Scientist: A tyrosine sits on one of this target's helices, about a turn along from an arginine and a leucine. The protein is a COX assembly mitochondrial protein from Malassezia, possibly a single domain of it, and the binder is a nanobody, numbered sequentially along its chain.

The target: MSSTSQQVLSNREYDTLVKEKRLEAYKKCDPIVQEFVACTKEYMLSVGWACKEQSQKMRECLHQYMNPESLLEAEKEYLRTHRKLARTS

The starting nanobody: QVQLVESGGGLVQAGGSLRLSCAASGAVARLASMTWFRQAPGKEREFVAAVNLLGGSTTYLPSVKGRFTISRDNAKNTVYLQMSSLKPEDTAVYYCGGSEYPPAPMPGFYDYWGQGTQVTVSS

Structure prediction before any mutation:
């Protein structure tokens, strides 16, 4: 008899997915993220808004991997992988 | 959402020490940085210290470097600020900020804020 547990992720499963996807996004965007980090260290004592361009480039790169479509695909893959054991058991 | 709660503030004599805590709860998996800011009366919120949660690197305001230490306990989702050699000019409300991005010295980068904890250093 089929299980209905495959329809949604638990809160813990979702938190794990988001954490893993975030680490992946940071790896993919590492050079751009490092440019932002370097900028903030160079301009730490600045009183104005420094590093706005670097921030925008970083946010755009991370969004490329963390957008709703990418998260939805990651959720589908997570359910497929983690529900195999539930179905076969 | 993420909720941040600061604690550990109080009144202390110059030269003394305090340890502040910032406990994060809720959707904490989205956090990539937790950062201490402080605000003295009549002044803008000032960066104090930050930890990058995706690697553990730390950054300090130059005037507190060597006196303050930021640290984390991942199991408790808590960040600490150990303050030593306190001076009257350290008197402020200390705020914990959290972000989905690496730390930055500008308050506008942070999505989540605690309510603050008062630190008063008397001479």
């Amino acid at each position: 008899m089929s299980s209905t547990s495959q329809q949604v992720l638990s809160n813990r499963e979702y938190d794990t997915l988001v954490k893993e996807k975030r680490l992946e996004a940071y790896k993919k965007c590492d050079p751009i993220v490092q440019e932002f980090v370097a900028c903030t260290k160079e301009y730490m004592l600045s009183v104005g808004w420094a590093c706005k361009e670097q921030s925008q480039k970083m946010r755009e790169c991370l969004h490329q991997y963390m957008n709703p479509e990418s998260l939805l695909e990651a959720e589908k893959e997570y359910l497929r992988t983690h529900r195999k054991l539930a179905r076969t058991s | 959402q993420v909720q941040l709660v600061e604690s550990g503030g109080g009144l202390v004599q110059a030269g003394g020490s305090l340890r502040l805590s910032c406990a994060a709860s809720g959707a904490v998996a989205r956090l990539a940085s937790m950062t201490w800011f402080r605000q003295a009366p009549g002044k803008e919120r000032e960066f104090v210290a930050a930890v990058n949660l995706l690697g553990g690197s730390t950054t300090y305001l130059p005037s507190v470097k060597g006196r303050f230490t930021i640290s984390r306990d991942n199991a408790k989702n808590t960040v600490y600020l150990q303050m030593s050699s306190l001076k009257p000019e350290d008197t402020a409300v200390y705020y914990c900020g959290g972000s989905e991005y690496p730390p930055a010295p500008m308050p506008g980068f942070y999505d989540y804020w605690g309510q603050g904890t008062q630190v008063t250093v008397s001479s």

What kind of evidence do we have?

Colleague: Structures and outcomes alike are computed rather than measured, with each change in binding reflecting how a model rates that variant's interface. Each trial is made from the best design so far and compared with it.

Scientist: The first trial has two replacements in CDR3, Y to L at position 101 and A to G at position 104. Y101 lies against the target's M58, R59 and L62, while A104 grazes F36 and T40. Does the pair favour binding or disfavour it?

Colleague: It strongly disfavours it in the prediction, and no reliable complex emerges. Leucine offers less surface than the ring and glycine may loosen the loop, but their effects can't be separated.

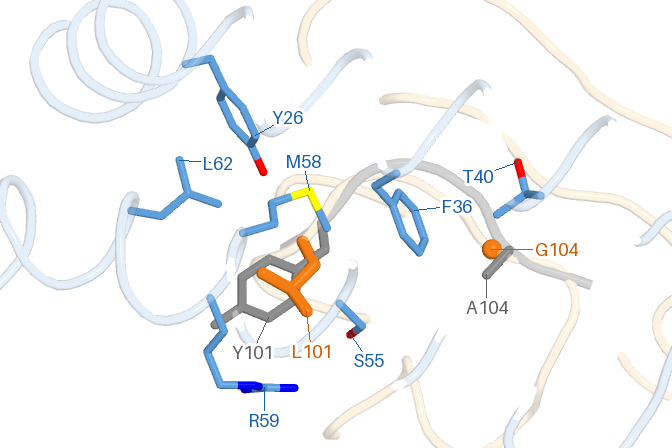
Y to L at position 101 and A to G at position 104, near the target's F36, T40, M58, R59 and L62, with old side chains gray, new ones orange and target residues blue. These views use one predicted model apiece and draw its polar contacts as dashes; the text counts only contacts that most of the models share.

Scientist: In CDR2, L54 rests on the target's R22 and Y26. What is your verdict on L to N at position 54: a help, a hindrance or neither?

Colleague: A predicted hindrance, with the binder's placement left uncertain. In this design, a polar amide may not repay the loss of leucine's nonpolar contact.

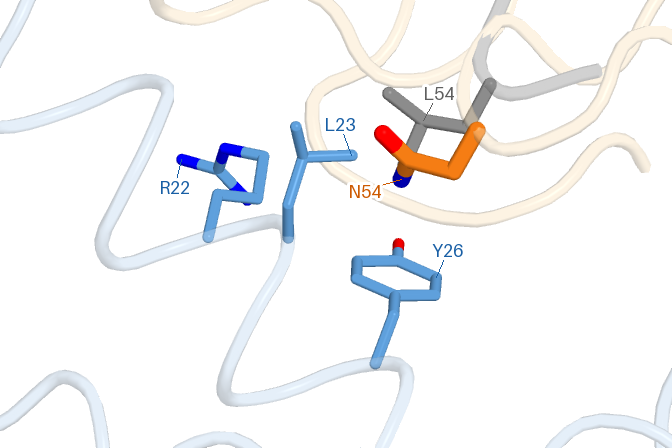
L to N at position 54, beside the target's R22, L23 and Y26.

Scientist: Does Y to Q at position 101, replacing the ring that covers the target's M58, R59 and L62, make the binder less effective?

Colleague: Yes, far less effective in the model, which finds no convincing way to dock it. This replacement stands alone, so I infer that the helical patch suits a broad aromatic face better than a flexible polar chain.

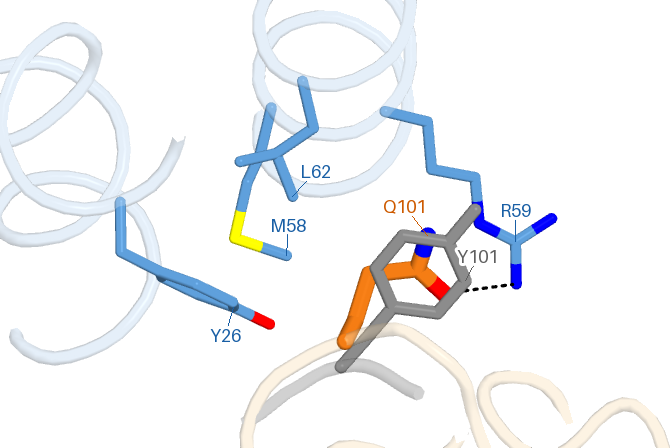
Y to Q at position 101, with the target's Y26, M58, R59 and L62.

Scientist: The binder's A104 only brushes the target's F36 and T40. Is A to N at position 104 an upgrade?

Colleague: No, it's a large predicted downgrade, without a trustworthy pose. Light contact need not mean spare room, and asparagine may be too big or too polar there.

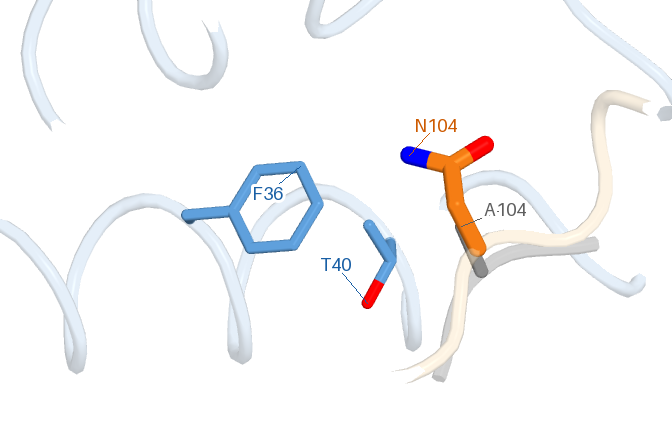
A to N at position 104, next to the target's F36 and T40.

Scientist: E100, in CDR3, makes backbone hydrogen bonds with the target's R22 and Y26. Which way does E to Q at position 100 move binding?

Colleague: The prediction disfavours it, and the docking becomes doubtful. Glutamine has the same backbone, so those bonds don't explain the result. Losing a negative charge near R22 might.

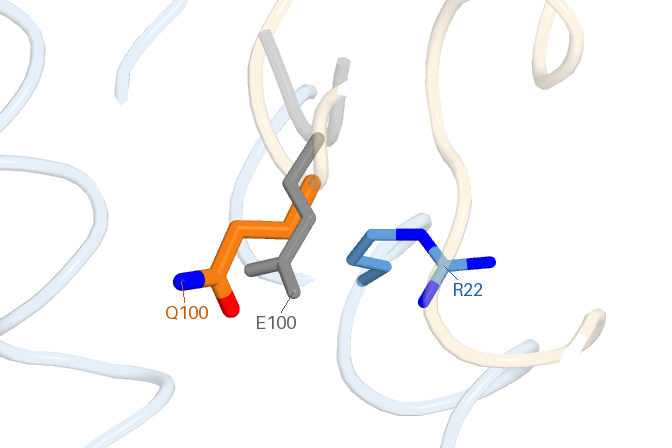
E to Q at position 100, near the target's R22.

Scientist: Further along CDR3, F109 touches the target's F36, W49 and S55. Is F to L at position 109 a help or a hindrance?

Colleague: A help, as modelled, and it is carried forward. L109 keeps only F36, while A29 in the binder's CDR1 gains contact with the target's K19. Perhaps the smaller side chain lets the nanobody settle differently, since its own contacts don't account for the gain.

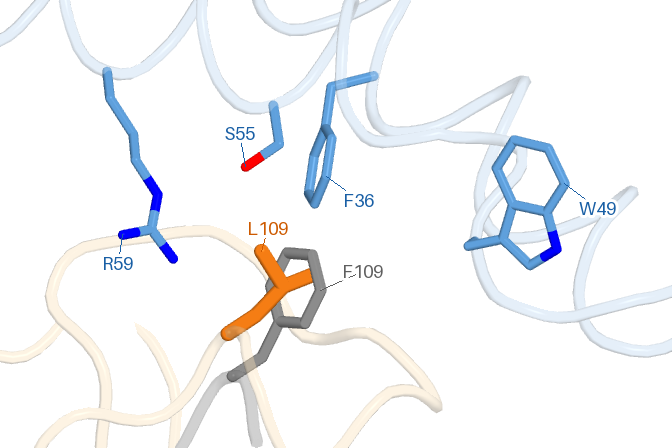
F to L at position 109, with the target's F36, W49, S55 and R59.

Scientist: A32, in CDR1, sits at the very edge of contact with the target's R22 and Y26. Does A to D at position 32 make the binder less effective?

Colleague: Yes, much less by prediction, and no dependable pose is found. An acid near arginine sounds attractive, but a carboxylate crowded against Y26 could lose its water without gaining a well-placed partner.

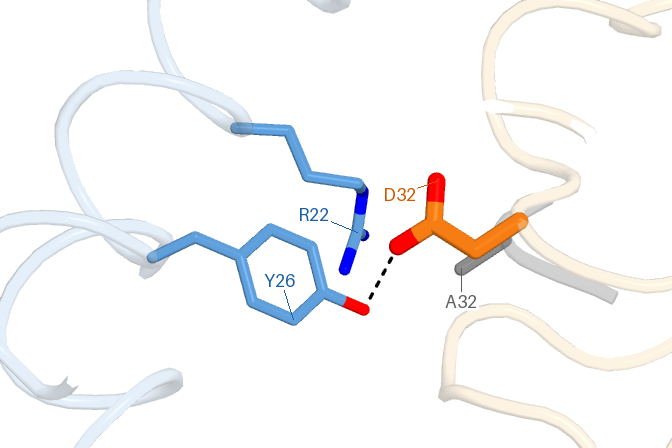
A to D at position 32, beside the target's R22 and Y26.

Scientist: In the best design so far, M106 in CDR3 contacts the target's Y43, G48 and C51. Is M to W at position 106 an upgrade?

Colleague: Yes, a predicted upgrade, and it stays. W106 keeps C51 and trades the other two for F36 and T40. The binder's A104 comes away from T40, and its L109 from F36, so the broad indole seems to take over that helical surface.

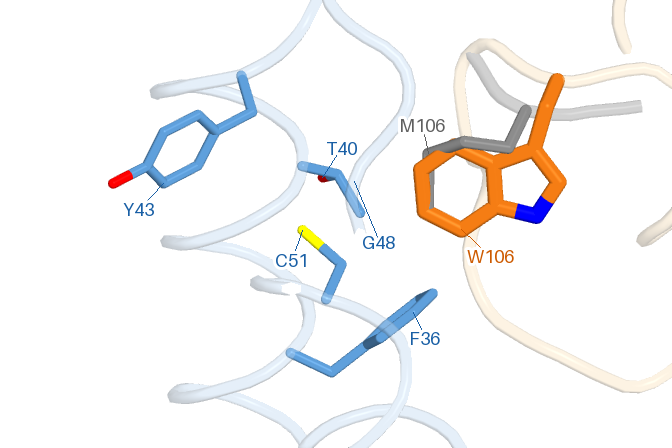
M to W at position 106, among the target's F36, T40, Y43, G48 and C51.

Scientist: P102, also in CDR3, nestles among the target's Y26, F36, V37 and M58. Does P to F at position 102 favour binding?

Colleague: It is expected to disfavour it heavily. F102 touches Y26 and makes a backbone hydrogen bond to it, but loses the other three partners. The binder's A29 also leaves K19, and E100 loses its bond to Y26. The hollow probably fits a compact ring and can't take a long one.

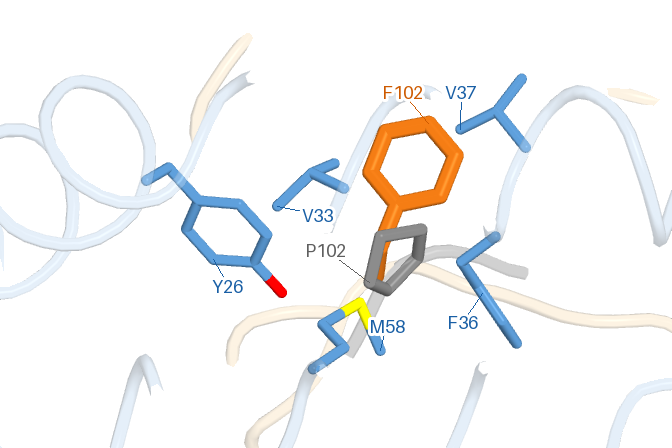
P to F at position 102, with the target's Y26, V33, F36, V37 and M58.

Scientist: What is the verdict on A to V at position 104, where the alanine hardly reaches the target's F36 and T40?

Colleague: A major hindrance in the prediction. Valine does press on both, and the binder's L109 regains F36. But its framework F47 loses the target's M44, P102 loses F36, and W106 loses C51. Taken with asparagine, this suggests that extra bulk here pushes the neighbours out of place.

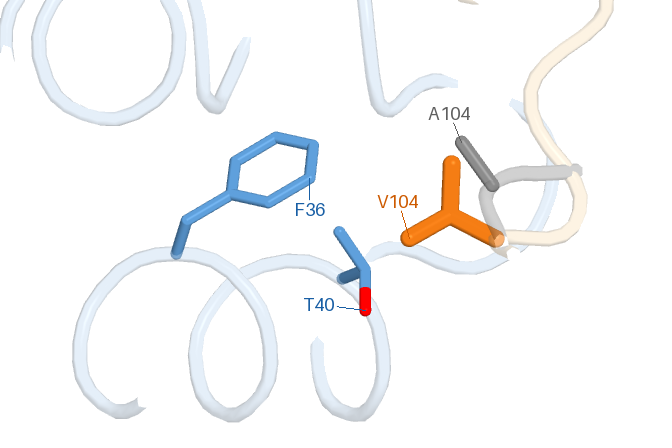
A to V at position 104, against the target's F36 and T40.

Scientist: Now take L to D at position 54 with Y to D at position 101. The leucine lies on the target's R22 and Y26, the tyrosine on M58, R59 and L62. Is the binder less effective?

Colleague: Yes, its computed binding is far poorer, with no credible arrangement of the complex. Both patches include an arginine, yet charge apparently can't replace the lost packing. Either replacement could be responsible, or both.

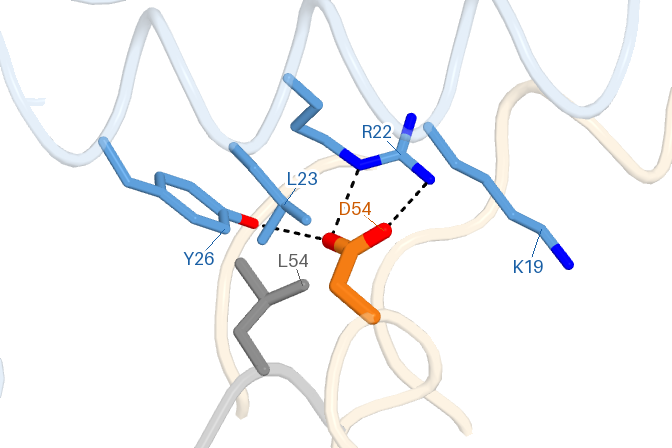
L to D at position 54, near the target's K19, R22, L23 and Y26.

Scientist: Is L to Q at position 54 an upgrade on the leucine's contact with the target's R22 and Y26?

Colleague: No, the model makes it a steep downgrade and can't place the binder with confidence. Glutamine may give up the nonpolar fit without putting its amide anywhere useful.

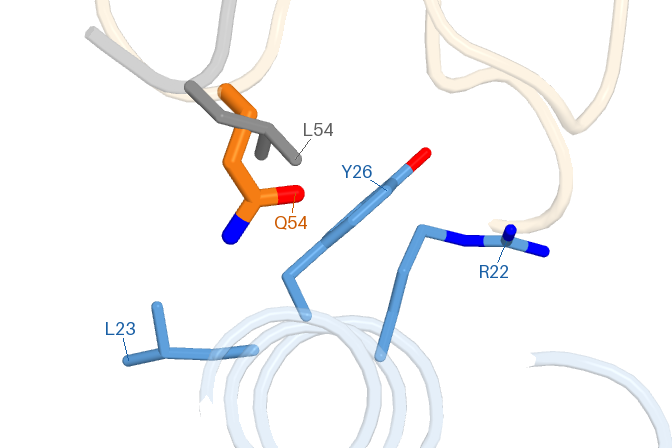
L to Q at position 54, with the target's R22, L23 and Y26.

Scientist: Next comes L to N at position 54 with G to D at position 55. L54 meets the target's R22 and Y26, and the binder's G55 has no lasting contact. Does that favour binding or disfavour it?

Colleague: It favours it in the prediction, and both replacements are kept. N54 hydrogen bonds to R22 and lies against L23 and Y26, while the binder's A32 now rests on Y26. D55 finds no regular partner, though it might shape CDR2 or complement the nearby positive charge. Asparagine alone fared worse earlier, but that was before L109 and W106, so neither replacement can claim the credit.

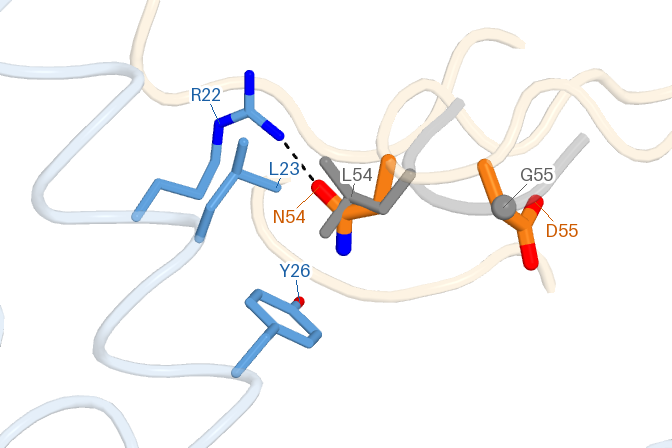
L to N at position 54 and G to D at position 55, near the target's R22, L23 and Y26.

Scientist: Consider N to W at position 54 with P to T at position 105. N54 bonds to the target's R22 and touches L23 and Y26, while P105, in CDR3, leans on the target's M44. Help or hindrance?

Colleague: A severe predicted hindrance, leaving the pose unresolved. Tryptophan may crowd the helix and threonine may relax CDR3, but the trial can't tell these apart.

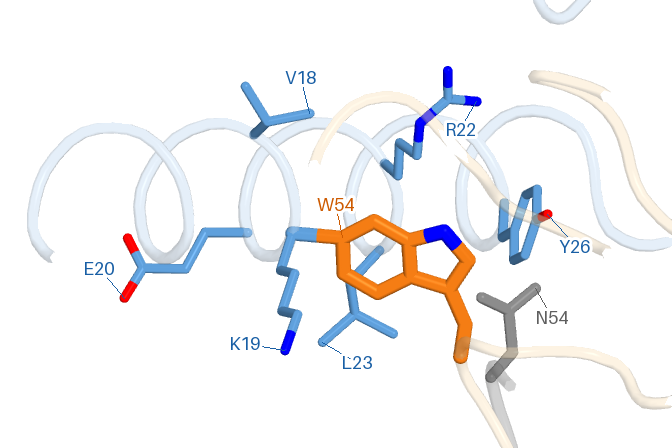
N to W at position 54, with the target's K19, R22, L23 and Y26.

Scientist: Does P to S at position 102, in the hollow formed by the target's Y26, F36, V37 and M58, weaken the binder?

Colleague: Yes, greatly, according to the model, and no clear binding position remains. With both a larger nonpolar residue and a small polar one faring poorly, proline's shape and rigidity probably matter.

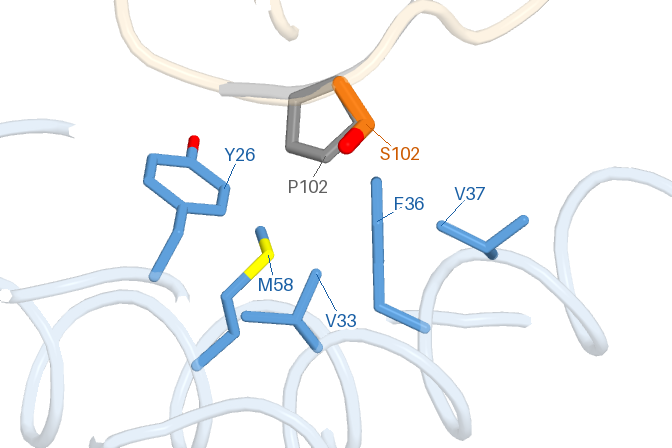
P to S at position 102, laid onto the earlier design's pose, with the target's Y26, F36, V37 and M58.

Scientist: What about N to L at position 54 with W to G at position 106? N54 engages the target's R22, L23 and Y26, and W106 covers F36, T40 and C51. Is that an upgrade?

Colleague: No, a large predicted downgrade. L54 lies on R22 and Y26 without the hydrogen bond, and G106 makes no consistent contact. The binder's R30 gains a backbone bond to R22, which apparently doesn't compensate. I suspect the missing indole costs a lot, though it isn't isolated here.

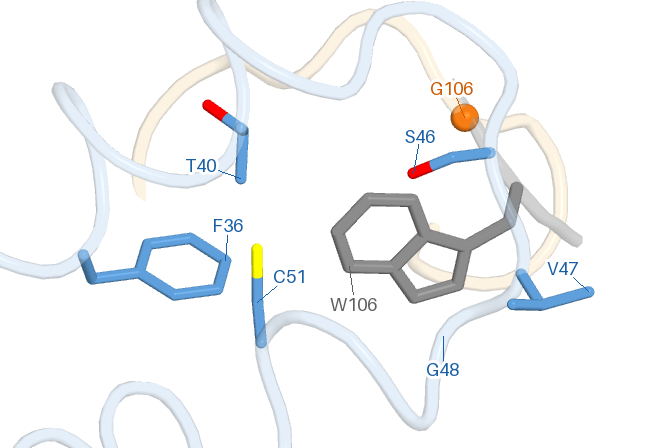
W to G at position 106, with the target's F36, T40, G48 and C51.

Scientist: Does N to R at position 54, replacing the asparagine that bonds to the target's R22 and touches L23 and Y26, favour binding?

Colleague: It disfavours it, as computed. R54 keeps only Y26. The target's R22 gains a salt bridge and a backbone bond with the binder's E100, but loses its backbone bond with A29. A second positive charge may be disturbing R22, and the new salt bridge doesn't seem to make up for it.

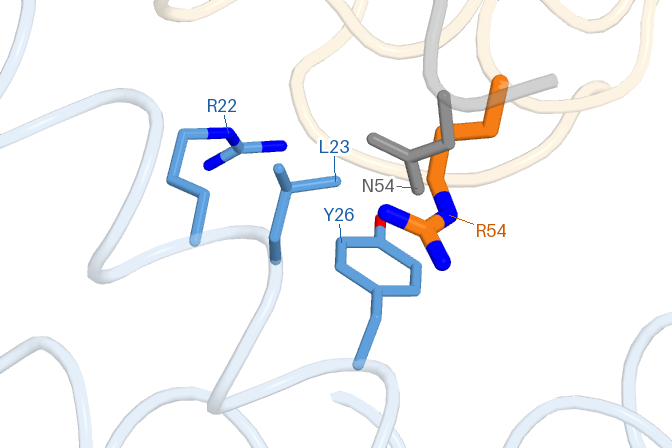
N to R at position 54, beside the target's R22, L23 and Y26.

Scientist: And your verdict on N to L at position 54 with P to A at position 103? N54 has those same three partners, and P103, in CDR3, just skims the target's F36 and T40.

Colleague: A hindrance, the model says. L54 touches only Y26, and A103 stays as marginal as the proline. Losing the bond to R22 is a plausible cause, but so is a more flexible CDR3.

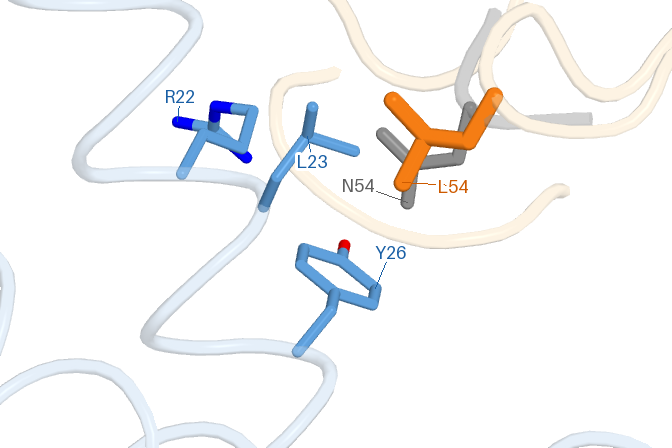
N to L at position 54, with the target's R22, L23 and Y26.

Scientist: Take P to I at position 102 with W to G at position 106. The proline contacts the target's Y26, F36, V37 and M58, the tryptophan F36, T40 and C51. Is the binder less effective?

Colleague: Yes, far less in the prediction, which yields no believable pose. Both residues that cover F36 change at once, so the loop probably loses its footing, though their shares are unknown.

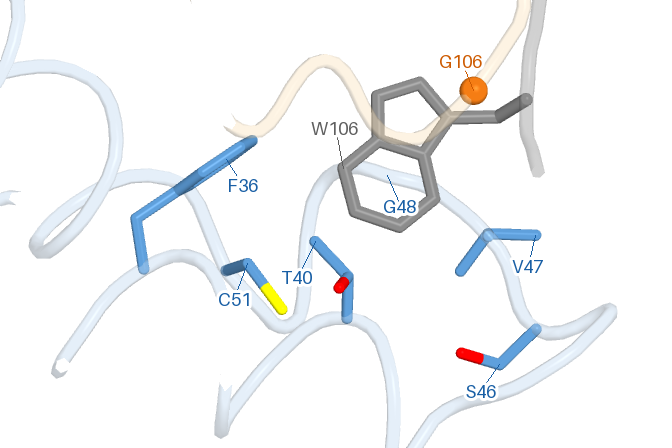
W to G at position 106, laid onto the earlier design's pose, with the target's F36, T40, G48 and C51.

Scientist: Which design comes out best overall?

Colleague: The one carrying N54, D55, W106 and L109. Its predicted binding is far better than the starting nanobody's, although the modelled interface is only moderately confident.

Its sequence: QVQLVESGGGLVQAGGSLRLSCAASGAVARLASMTWFRQAPGKEREFVAAVNLNDGSTTYLPSVKGRFTISRDNAKNTVYLQMSSLKPEDTAVYYCGGSEYPPAPWPGLYDYWGQGTQVTVSS

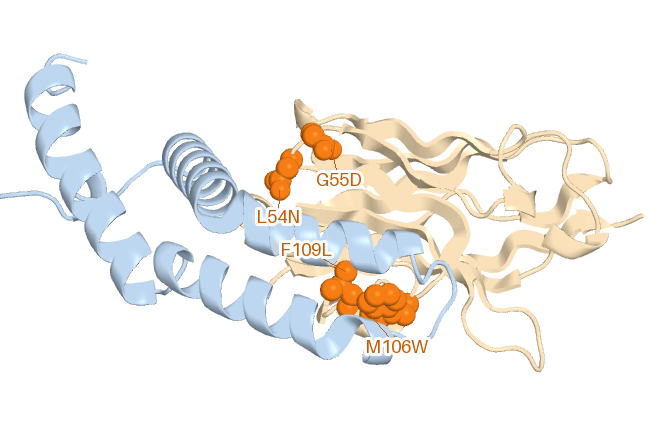
The whole final complex, with the target pale blue, the binder pale orange and the side chains that differ from the start as orange spheres.

Scientist: So what does this target want from a binder?

Colleague: The predictions favour a closely fitted CDR3 on its nonpolar surface. That means an aromatic Y101 on the target's M58, R59 and L62, a compact P102 among Y26, F36, V37 and M58, and a broad W106 over F36, T40 and C51. The binder's P105 adds contact with M44. Alanine suits position 104, and leucine does better than phenylalanine at 109.

Around the target's R22 and Y26, they favour small side chains and hydrogen bonds. The binder's A29 and L31 make backbone bonds to R22, A32 rests on Y26, and E100 bonds to Y26 through the backbone and seems best left acidic. N54 bonds to R22, but is favoured only in a design that also has D55, W106 and L109.

They argue against extra bulk at 104, replacing the proline at 102 or the ring at 101, aspartate at 32, and glutamine or arginine at 54. On this surface, a new contact seems to be of little use if it dislodges the ones around it.